# Designing a minibinder against a DUF4844 domain-containing protein from Bacteroidota

Target sequence: MTKTIITILTIFTLAACEPKKIETQKNAMNKFEQFKAKEKFVIDTTTLYPGIGNPKLKPILTEKINNVADSFQTISKTQNPTDEDYQKEIEKGLASFDDIYNDLDTEDRERVCFYFEEIMDIVGLKSSEGKLNDFMY

Starting binder: MYLYDALPESDRRFIREQLYVFAEDYERALREQNASTPEEKQALFNAFVNRLNRSLRFGYPGATREDALYIIEVVLGL

The predicted pose of the binder on its target:
Amino acid sequence: MTKTIITILTIFTLAACEPKKIETQKNAMNKFEQFKAKEKFVIDTTTLYPGIGNPKLKPILTEKINNVADSFQTISKTQNPTDEDYQKEIEKGLASFDDIYNDLDTEDRERVCFYFEEIMDIVGLKSSEGKLNDFMY
Amino acid sequence: MYLYDALPESDRRFIREQLYVFAEDYERALREQNASTPEEKQALFNAFVNRLNRSLRFGYPGATREDALYIIEVVLGL
């Protein structure tokens, strides 16, 4: 009993006490610039995305997406970027869509999530911890 | 066991709603691209499957391409 309790506590405290460090990829800065420069919310036959539902939203959506990329880029330049640093920016970035969320159709909500995943891929973040799924629903 | 069968009905319903939207886009792509050869049709179907799998992974990181294929078959008969 005592050995099992000590072992569980030791494992738990190590896992809980230190945020996971994420090593910045060699090409990350170039990938951020390419991502921010590309036109967004256009027809994409490789993913069957039909283009933006409401063209008036395209500038606003593009700005919100590129702000997330800027925030990820800033974090990636810090001395010790962590998974938790990026997760906080995912949460903040998704919340920035709240004012126009009800104007987005299913395909555009999915496309926002697609762009977040591209940004996550630049830094090697593997999971949004369910935040992208929550945005889709 | 496939992911879809392991999920609560509320999750399955949401997945079907997304699937119907994605299926409409797939059917539109077939028409608008004039997909006539088996290769062209297969490429669009693969894009459809991959799109569904990507969407599943937003909530279920372990979802596989086979999970997406299963859902398409049992819900749409494709």
């Amino acid at each position: 009993m005592t050995k099992t309790i000590i072992t569980i506590l030791t494992i738990f405290t190590l896992a809980a006490c230190e945020p996971k460090k994420i090593e910045t990829q060699k090409n990350a800065m170039n990938k951020f610039e390419q991502f921010k420069a590309k036109e967004k919310f256009v027809i994409d036959t490789t993913t069957l995305y039909p283009g933006i539902g409401n063209p008036k939203l395209k500038p606003i959506l593009t700005e919100k997406i590129n702000n997330v990329a800027d925030s990820f880029q800033t974090i990636s330049k810090t001395q010790n970027p962590t998974d938790e640093d990026y997760q906080k920016e995912i949460e903040k970035g998704l919340a920035s869509f709240d004012d126009i969320y009800n104007d987005l159709d299913t395909e555009d909500r999915e496309r926002v999530c697609f762009y977040f995943e591209e940004i996550m891929d630049i830094v090697g973040l593997k999971s949004s911890e369910g935040k992208l799924n929550d945005f889709m629903y | 066991m496939y992911l879809y069968d392991a999920l609560p009905e509320s999750d399955r319903r949401f997945i079907r709603e997304q699937l119907y939207v994605f299926a409409e886009d797939y059917e539109r792509a077939l028409r608008e691209q004039n997909a006539s050869t088996p290769e062209e049709k297969q490429a669009l179907f693969n894009a459809f499957v991959n799109r569904l799998n990507r969407s599943l992974r937003f909530g279920y990181p372990g979802a596989t391409r086979e999970d997406a294929l299963y859902i398409i078959e049992v819900v749409l008969g494709l």

All structures here, and all verdicts on whether a swap helps or hurts binding, are computed rather than measured.

## The helical face opposite target Leu48, Glu110 and Met136

Problem: What happens when the binder takes three swaps, glutamine 18 to arginine and phenylalanine 22 to lysine in helix 1, and arginine 54 to glutamine in helix 2?

Solution: The variant scores far below the starting design. Binder Gln18 rests against target Met136, whereas Arg18 only grazes the surface. Lys22 turns packing against target Glu110 into a salt bridge, while Gln54 keeps target Phe114 but loses the bridge to Glu117. Binder Phe14, Val21 and Asp25 also lose contacts, so looser packing along helix 1 may outweigh the new charge pair.

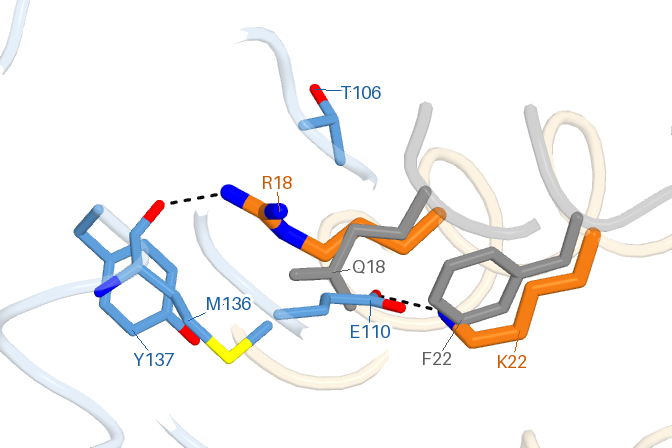
Glutamine 18 to arginine and phenylalanine 22 to lysine, with old side chains gray, new ones orange, and target Thr106, Glu110, Met136 and Tyr137 blue. Each close-up shows one of several predicted models, with close polar atoms joined by dashes; some don't hold up in repeat predictions, and the text doesn't count them.

Problem: How does leucine 44 to phenylalanine, in helix 2, fare?

Solution: It scores below the running best, still the starting design. The leucine only brushes target Leu48, and the larger ring settles against it. That added hydrophobic contact does not explain the decline.

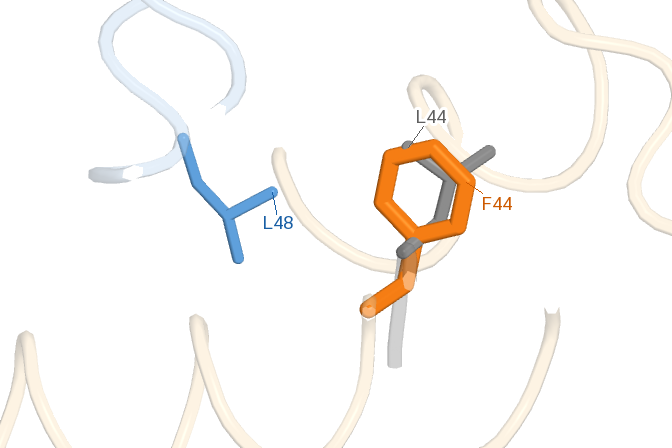
Leucine 44 to phenylalanine, beside target Leu48.

Problem: What comes of combining phenylalanine 14 to tryptophan, phenylalanine 48 to methionine and phenylalanine 58 to leucine?

Solution: This step scores far below the running best. Originally, binder Phe14 lies against target Met136 and Tyr137, Phe48 hardly reaches target Leu48, and Phe58 nestles among target Cys113, Glu117, Leu132, Asn133 and Met136. The variant cannot be placed reliably on the target. All three replacements are hydrophobic, which suggests that shape matters too.

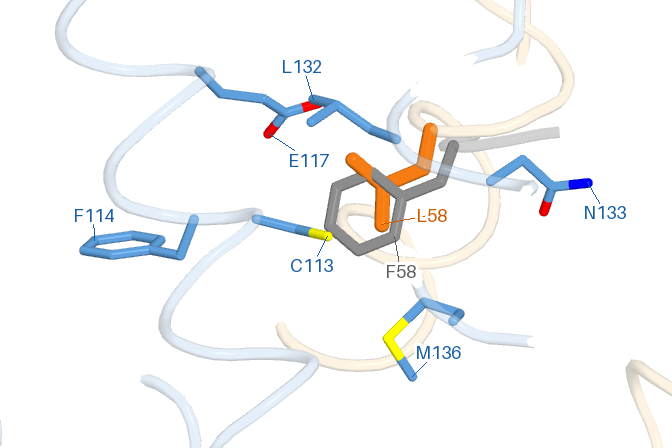
Phenylalanine 58 to leucine, among target Cys113, Phe114, Leu132 and Met136.

Problem: What about glutamine 33 to glutamate with phenylalanine 58 to aspartate?

Solution: The pair scores far below the running best and yields no dependable model of the complex. Binder Gln33 only skims target Thr45, but Phe58 covers a partly hydrophobic patch. Putting a short, negatively charged aspartate there, next to target Glu117, is the likelier culprit, though neither swap is tested alone.

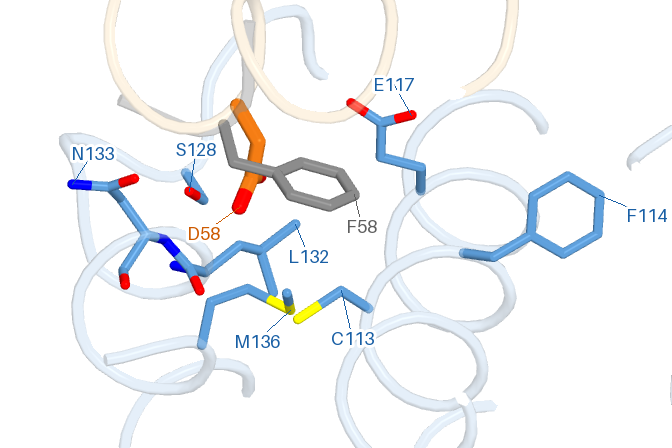
Phenylalanine 58 to aspartate, overlaid on the earlier pose near target Cys113, Glu117 and Met136.

Problem: Where do phenylalanine 22 to leucine, tyrosine 26 to methionine and phenylalanine 48 to tryptophan leave the design?

Solution: It scores far below the running best, with its placement uncertain. Helix 1 gives up the rings that meet target Glu110 and Leu48, at positions 22 and 26 respectively. Binder Phe48 has little contact with the target, so a bulkier tryptophan might instead disturb the binder's own packing.

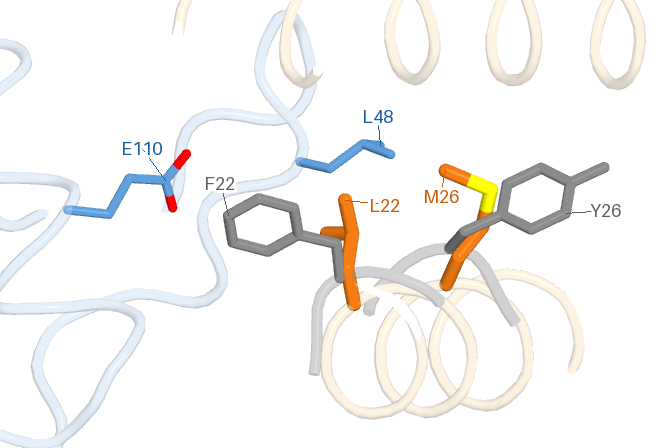
Phenylalanine 22 to leucine and tyrosine 26 to methionine, overlaid on the earlier pose by target Leu48 and Glu110.

Problem: What is the effect of phenylalanine 14 to valine plus arginine 51 to threonine?

Solution: Together they score far below the running best. Binder Arg51, in helix 2, hydrogen-bonds to the backbone of target Leu48 and forms a salt bridge with Glu110. No reliable arrangement emerges for the variant, but the short, neutral threonine probably cannot make both links, and valine offers less surface to target Met136 and Tyr137.

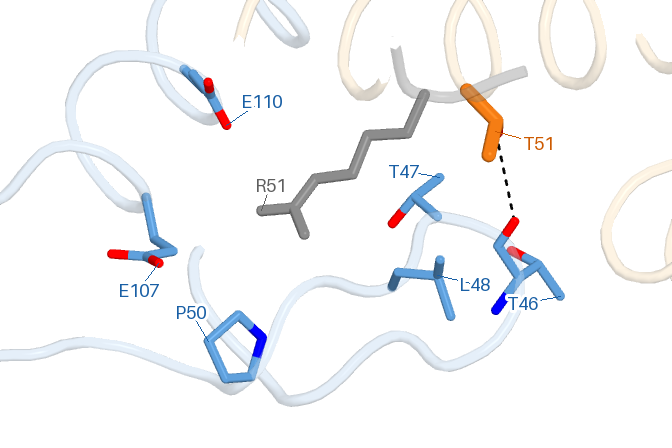
Arginine 51 to threonine, with target Thr47, Leu48, Glu107 and Glu110.

Problem: How do phenylalanine 14 to methionine, tyrosine 26 to phenylalanine and arginine 51 to glutamate perform together?

Solution: The result scores far below the running best, and its contacts cannot be trusted. Reversing the charge at binder position 51 plausibly turns attraction to target Glu110 into repulsion. The ring lost beside target Tyr137 and the hydroxyl lost near Leu48 may also contribute.

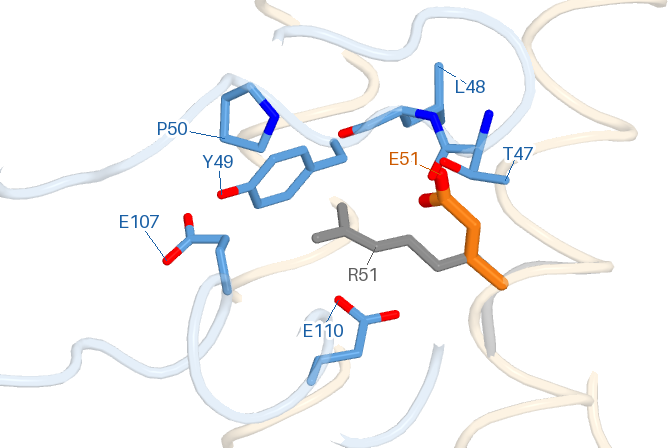
Arginine 51 to glutamate, superimposed on the earlier pose near target Leu48, Glu107 and Glu110.

Problem: What follows from phenylalanine 14 to tyrosine and glutamine 33 to leucine, both in helix 1?

Solution: This variant also scores far below the running best, without a convincing fit to the target. A new hydroxyl may be awkward to bury against target Met136 and Tyr137, while the leucine replaces a polar residue that scarcely meets target Thr45. The old contacts do little to explain so large a drop.

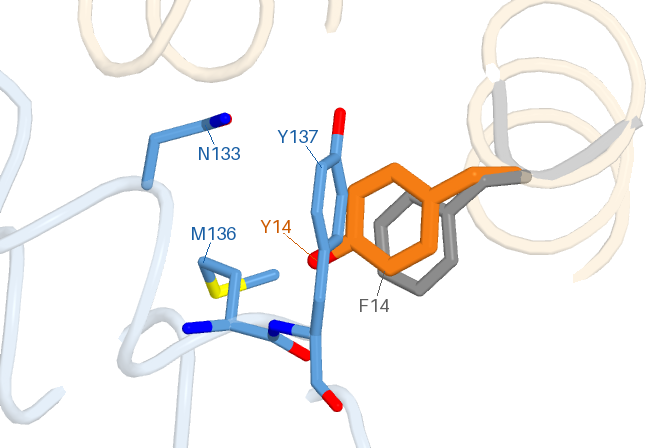
Phenylalanine 14 to tyrosine, overlaid on the earlier pose beside target Asn133, Met136 and Tyr137.

## Helix 2 and its neighbours, from target Thr46 to Tyr137

Problem: What does serine 55 to methionine, in helix 2, do?

Solution: It scores far above the running best and is carried forward. The small, polar serine hardly reaches target Met136, whereas the long, flexible methionine lies against Tyr137, probably burying more hydrophobic surface. Elsewhere, binder Ala47 meets target Thr46, and binder Asn50 hydrogen-bonds to that threonine's backbone. Helix 1 loses contacts with target Met136 and Thr106, although its Gln18 picks up target Tyr137.

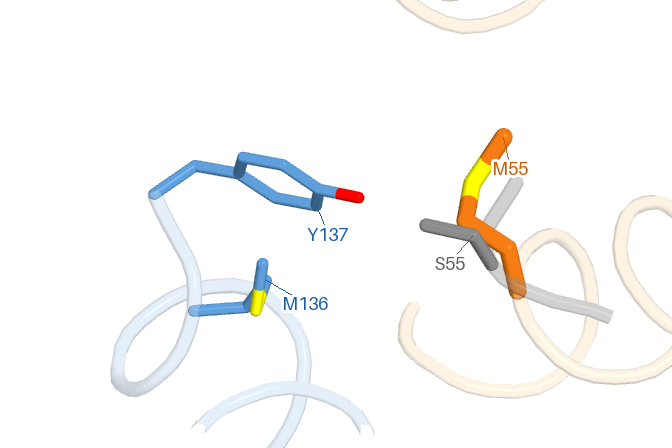
Serine 55 to methionine, beside target Met136 and Tyr137.

Problem: With Met55 in place, how does the binder respond to phenylalanine 22 to arginine, alanine 29 to isoleucine and alanine 47 to methionine?

Solution: It scores far below the running best and has no well-defined position on the target. Binder Ala47 fits against target Thr46 and Leu48, and Ala29 skims the same loop, so larger side chains may crowd it. Arg22 could in principle pair with target Glu110, where the phenylalanine rests, but no such bridge is established.

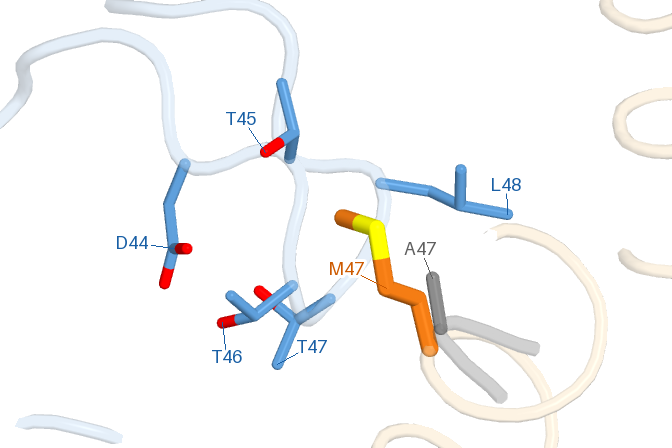
Alanine 47 to methionine, overlaid on the earlier pose along target Asp44 to Leu48.

Problem: What results from phenylalanine 14 to leucine, phenylalanine 22 to alanine and phenylalanine 58 to methionine?

Solution: The trio scores far below the running best. Three rings go at once: one against target Tyr137, one against Glu110, and one in the patch around Cys113, Phe114 and Met136. The new complex is too uncertain to read, so no single swap can be blamed.

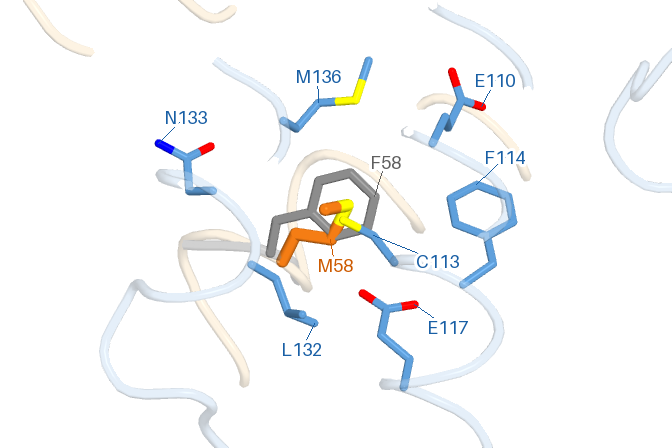
Phenylalanine 58 to methionine, superimposed on the earlier pose among target Cys113, Phe114 and Met136.

Problem: How does helix 2 take arginine 54 to glutamine with arginine 57 to glycine?

Solution: The design scores far below the running best, with no trustworthy placement. Beforehand, binder Arg54 lies against target Phe114, hydrogen-bonds to its backbone and pairs with Glu117, while binder Arg57 pairs with target Asp121. Removing both positive charges probably leaves this acidic stretch unmatched, and glycine may also loosen the helix.

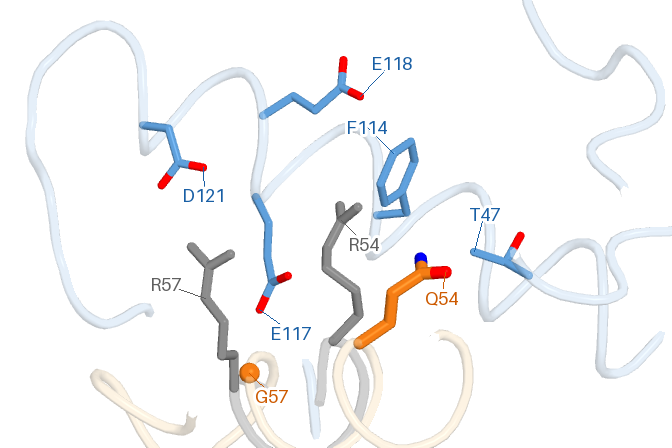
Arginine 54 to glutamine and arginine 57 to glycine, opposite target Phe114, Glu117 and Asp121.

## The patch around target Phe114 and Met136

Problem: What happens with glutamine 18 to phenylalanine and phenylalanine 58 to methionine?

Solution: This step scores above the running best, and both swaps are kept. Binder position 18 moves from target Tyr137 to Thr106 and Met136. Met58 retains target Cys113, Glu117, Asn133 and Met136 but lets go of Phe114 and Leu132. The binder shifts, gaining contacts through its Phe14 and Val21 while losing those with target Thr46 and Thr47. Closer hydrophobic packing along helix 1 may account for the gain, though neither swap is isolated.

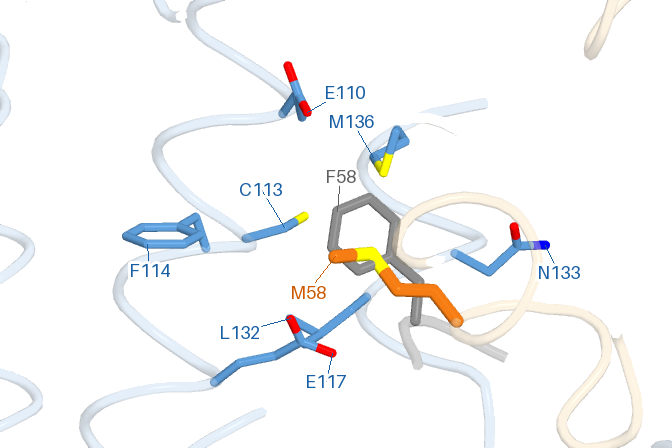
Phenylalanine 58 to methionine, with target Cys113, Glu117, Asn133 and Met136.

Problem: Where do phenylalanine 18 to isoleucine, phenylalanine 22 to alanine and arginine 54 to leucine lead?

Solution: Scoring above the running best, this design takes its place. Binder Ile18 meets target Tyr137 instead of Thr106 and Met136, and Ala22 gives up target Glu110 without finding another partner. Leu54 keeps the packing on target Phe114. Since Arg54 already lacks its salt bridge in the preceding design, a nonpolar residue may suit that ring better. The binder shifts again, recovering target Thr46 and Thr47 as its own Val21 disengages.

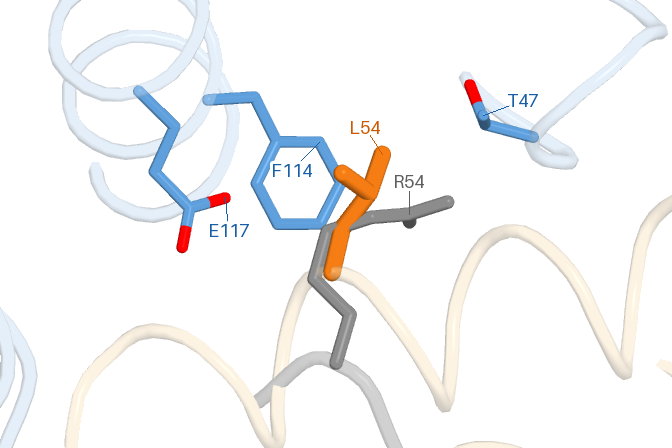
Arginine 54 to leucine, near target Thr47, Phe114 and Glu117.

## The edges of the interface

Problem: What does valine 21 to proline, in helix 1, bring?

Solution: The swap scores far below the running best. Neither residue holds a lasting contact with the target, but proline lacks a backbone amide hydrogen and may bend the helix. Consistent with that, the binder shifts, and its Arg13 and Glu17 replace Phe14 against target Tyr137.

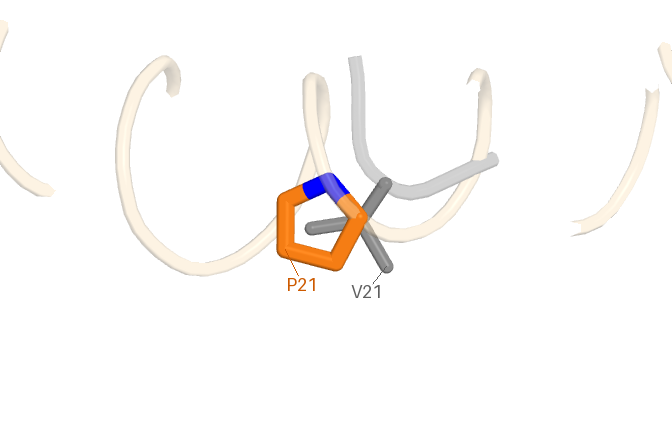
Valine 21 to proline, with no target residue near enough to draw.

Problem: How do asparagine 50 to leucine and glycine 59 to alanine, both in helix 2, fare?

Solution: They score far below the running best and leave the bound arrangement unresolved. A leucine side chain cannot reproduce the hydrogen bond from binder Asn50 to the backbone of target Thr46. Binder Gly59 only grazes target Asn133, but an added methyl group might strain the end of the helix. Either could be responsible.

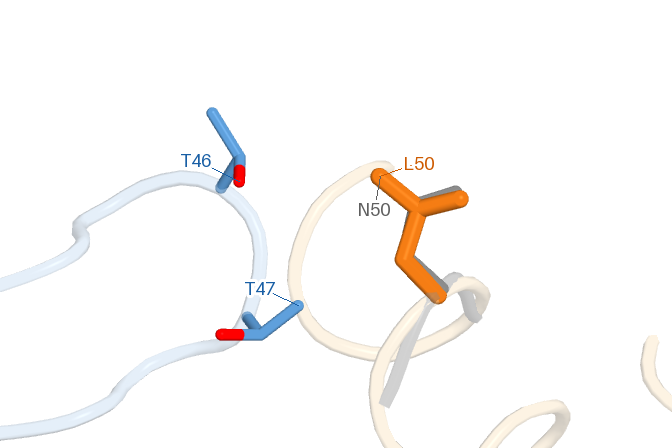
Asparagine 50 to leucine, overlaid on the earlier pose beside target Thr46 and Thr47.

## The whole interface

The best design scores far above the start. It carries glutamine 18 to isoleucine, phenylalanine 22 to alanine, arginine 54 to leucine, serine 55 to methionine and phenylalanine 58 to methionine.

Final binder: MYLYDALPESDRRFIREILYVAAEDYERALREQNASTPEEKQALFNAFVNRLNLMLRMGYPGATREDALYIIEVVLGL

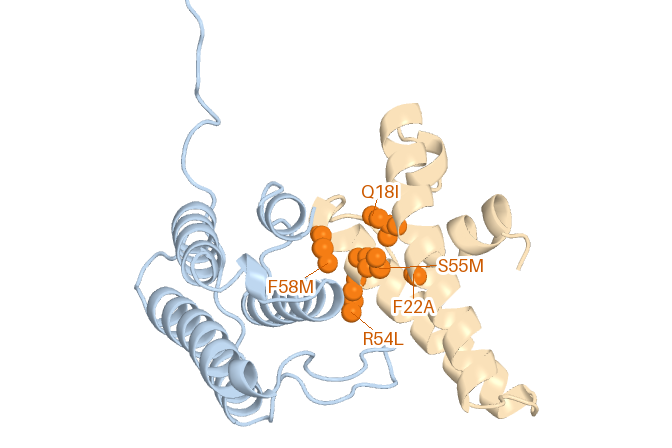
The final complex, with the target pale blue, the binder pale orange and side chains that differ from the start as orange spheres.

The predictions favor a hydrophobic centre on helix 2. Binder Leu54, Met55 and Met58 gather around target Phe114, with Met55 now also against target Glu110 and Met58 reaching target Cys113, Leu132 and Met136. Only Met55 has its benefit shown by a lone swap. On helix 1, the nonpolar Phe14 and Ile18 cover target Tyr137, while position 22 can be small.

Polar links flank this centre: binder Asn50 with the backbone of target Thr46, Arg51 with target Glu110, and Arg57 with target Asp121. The binder's small Ala47 fits against the target loop at Thr46 and Leu48.

The predictions argue against proline at binder position 21 and phenylalanine at 44. With less certainty, because these swaps come in groups, they also discourage acidic residues at 51 or 58, bulk at 47, and replacing Phe14, Asn50 or Arg57.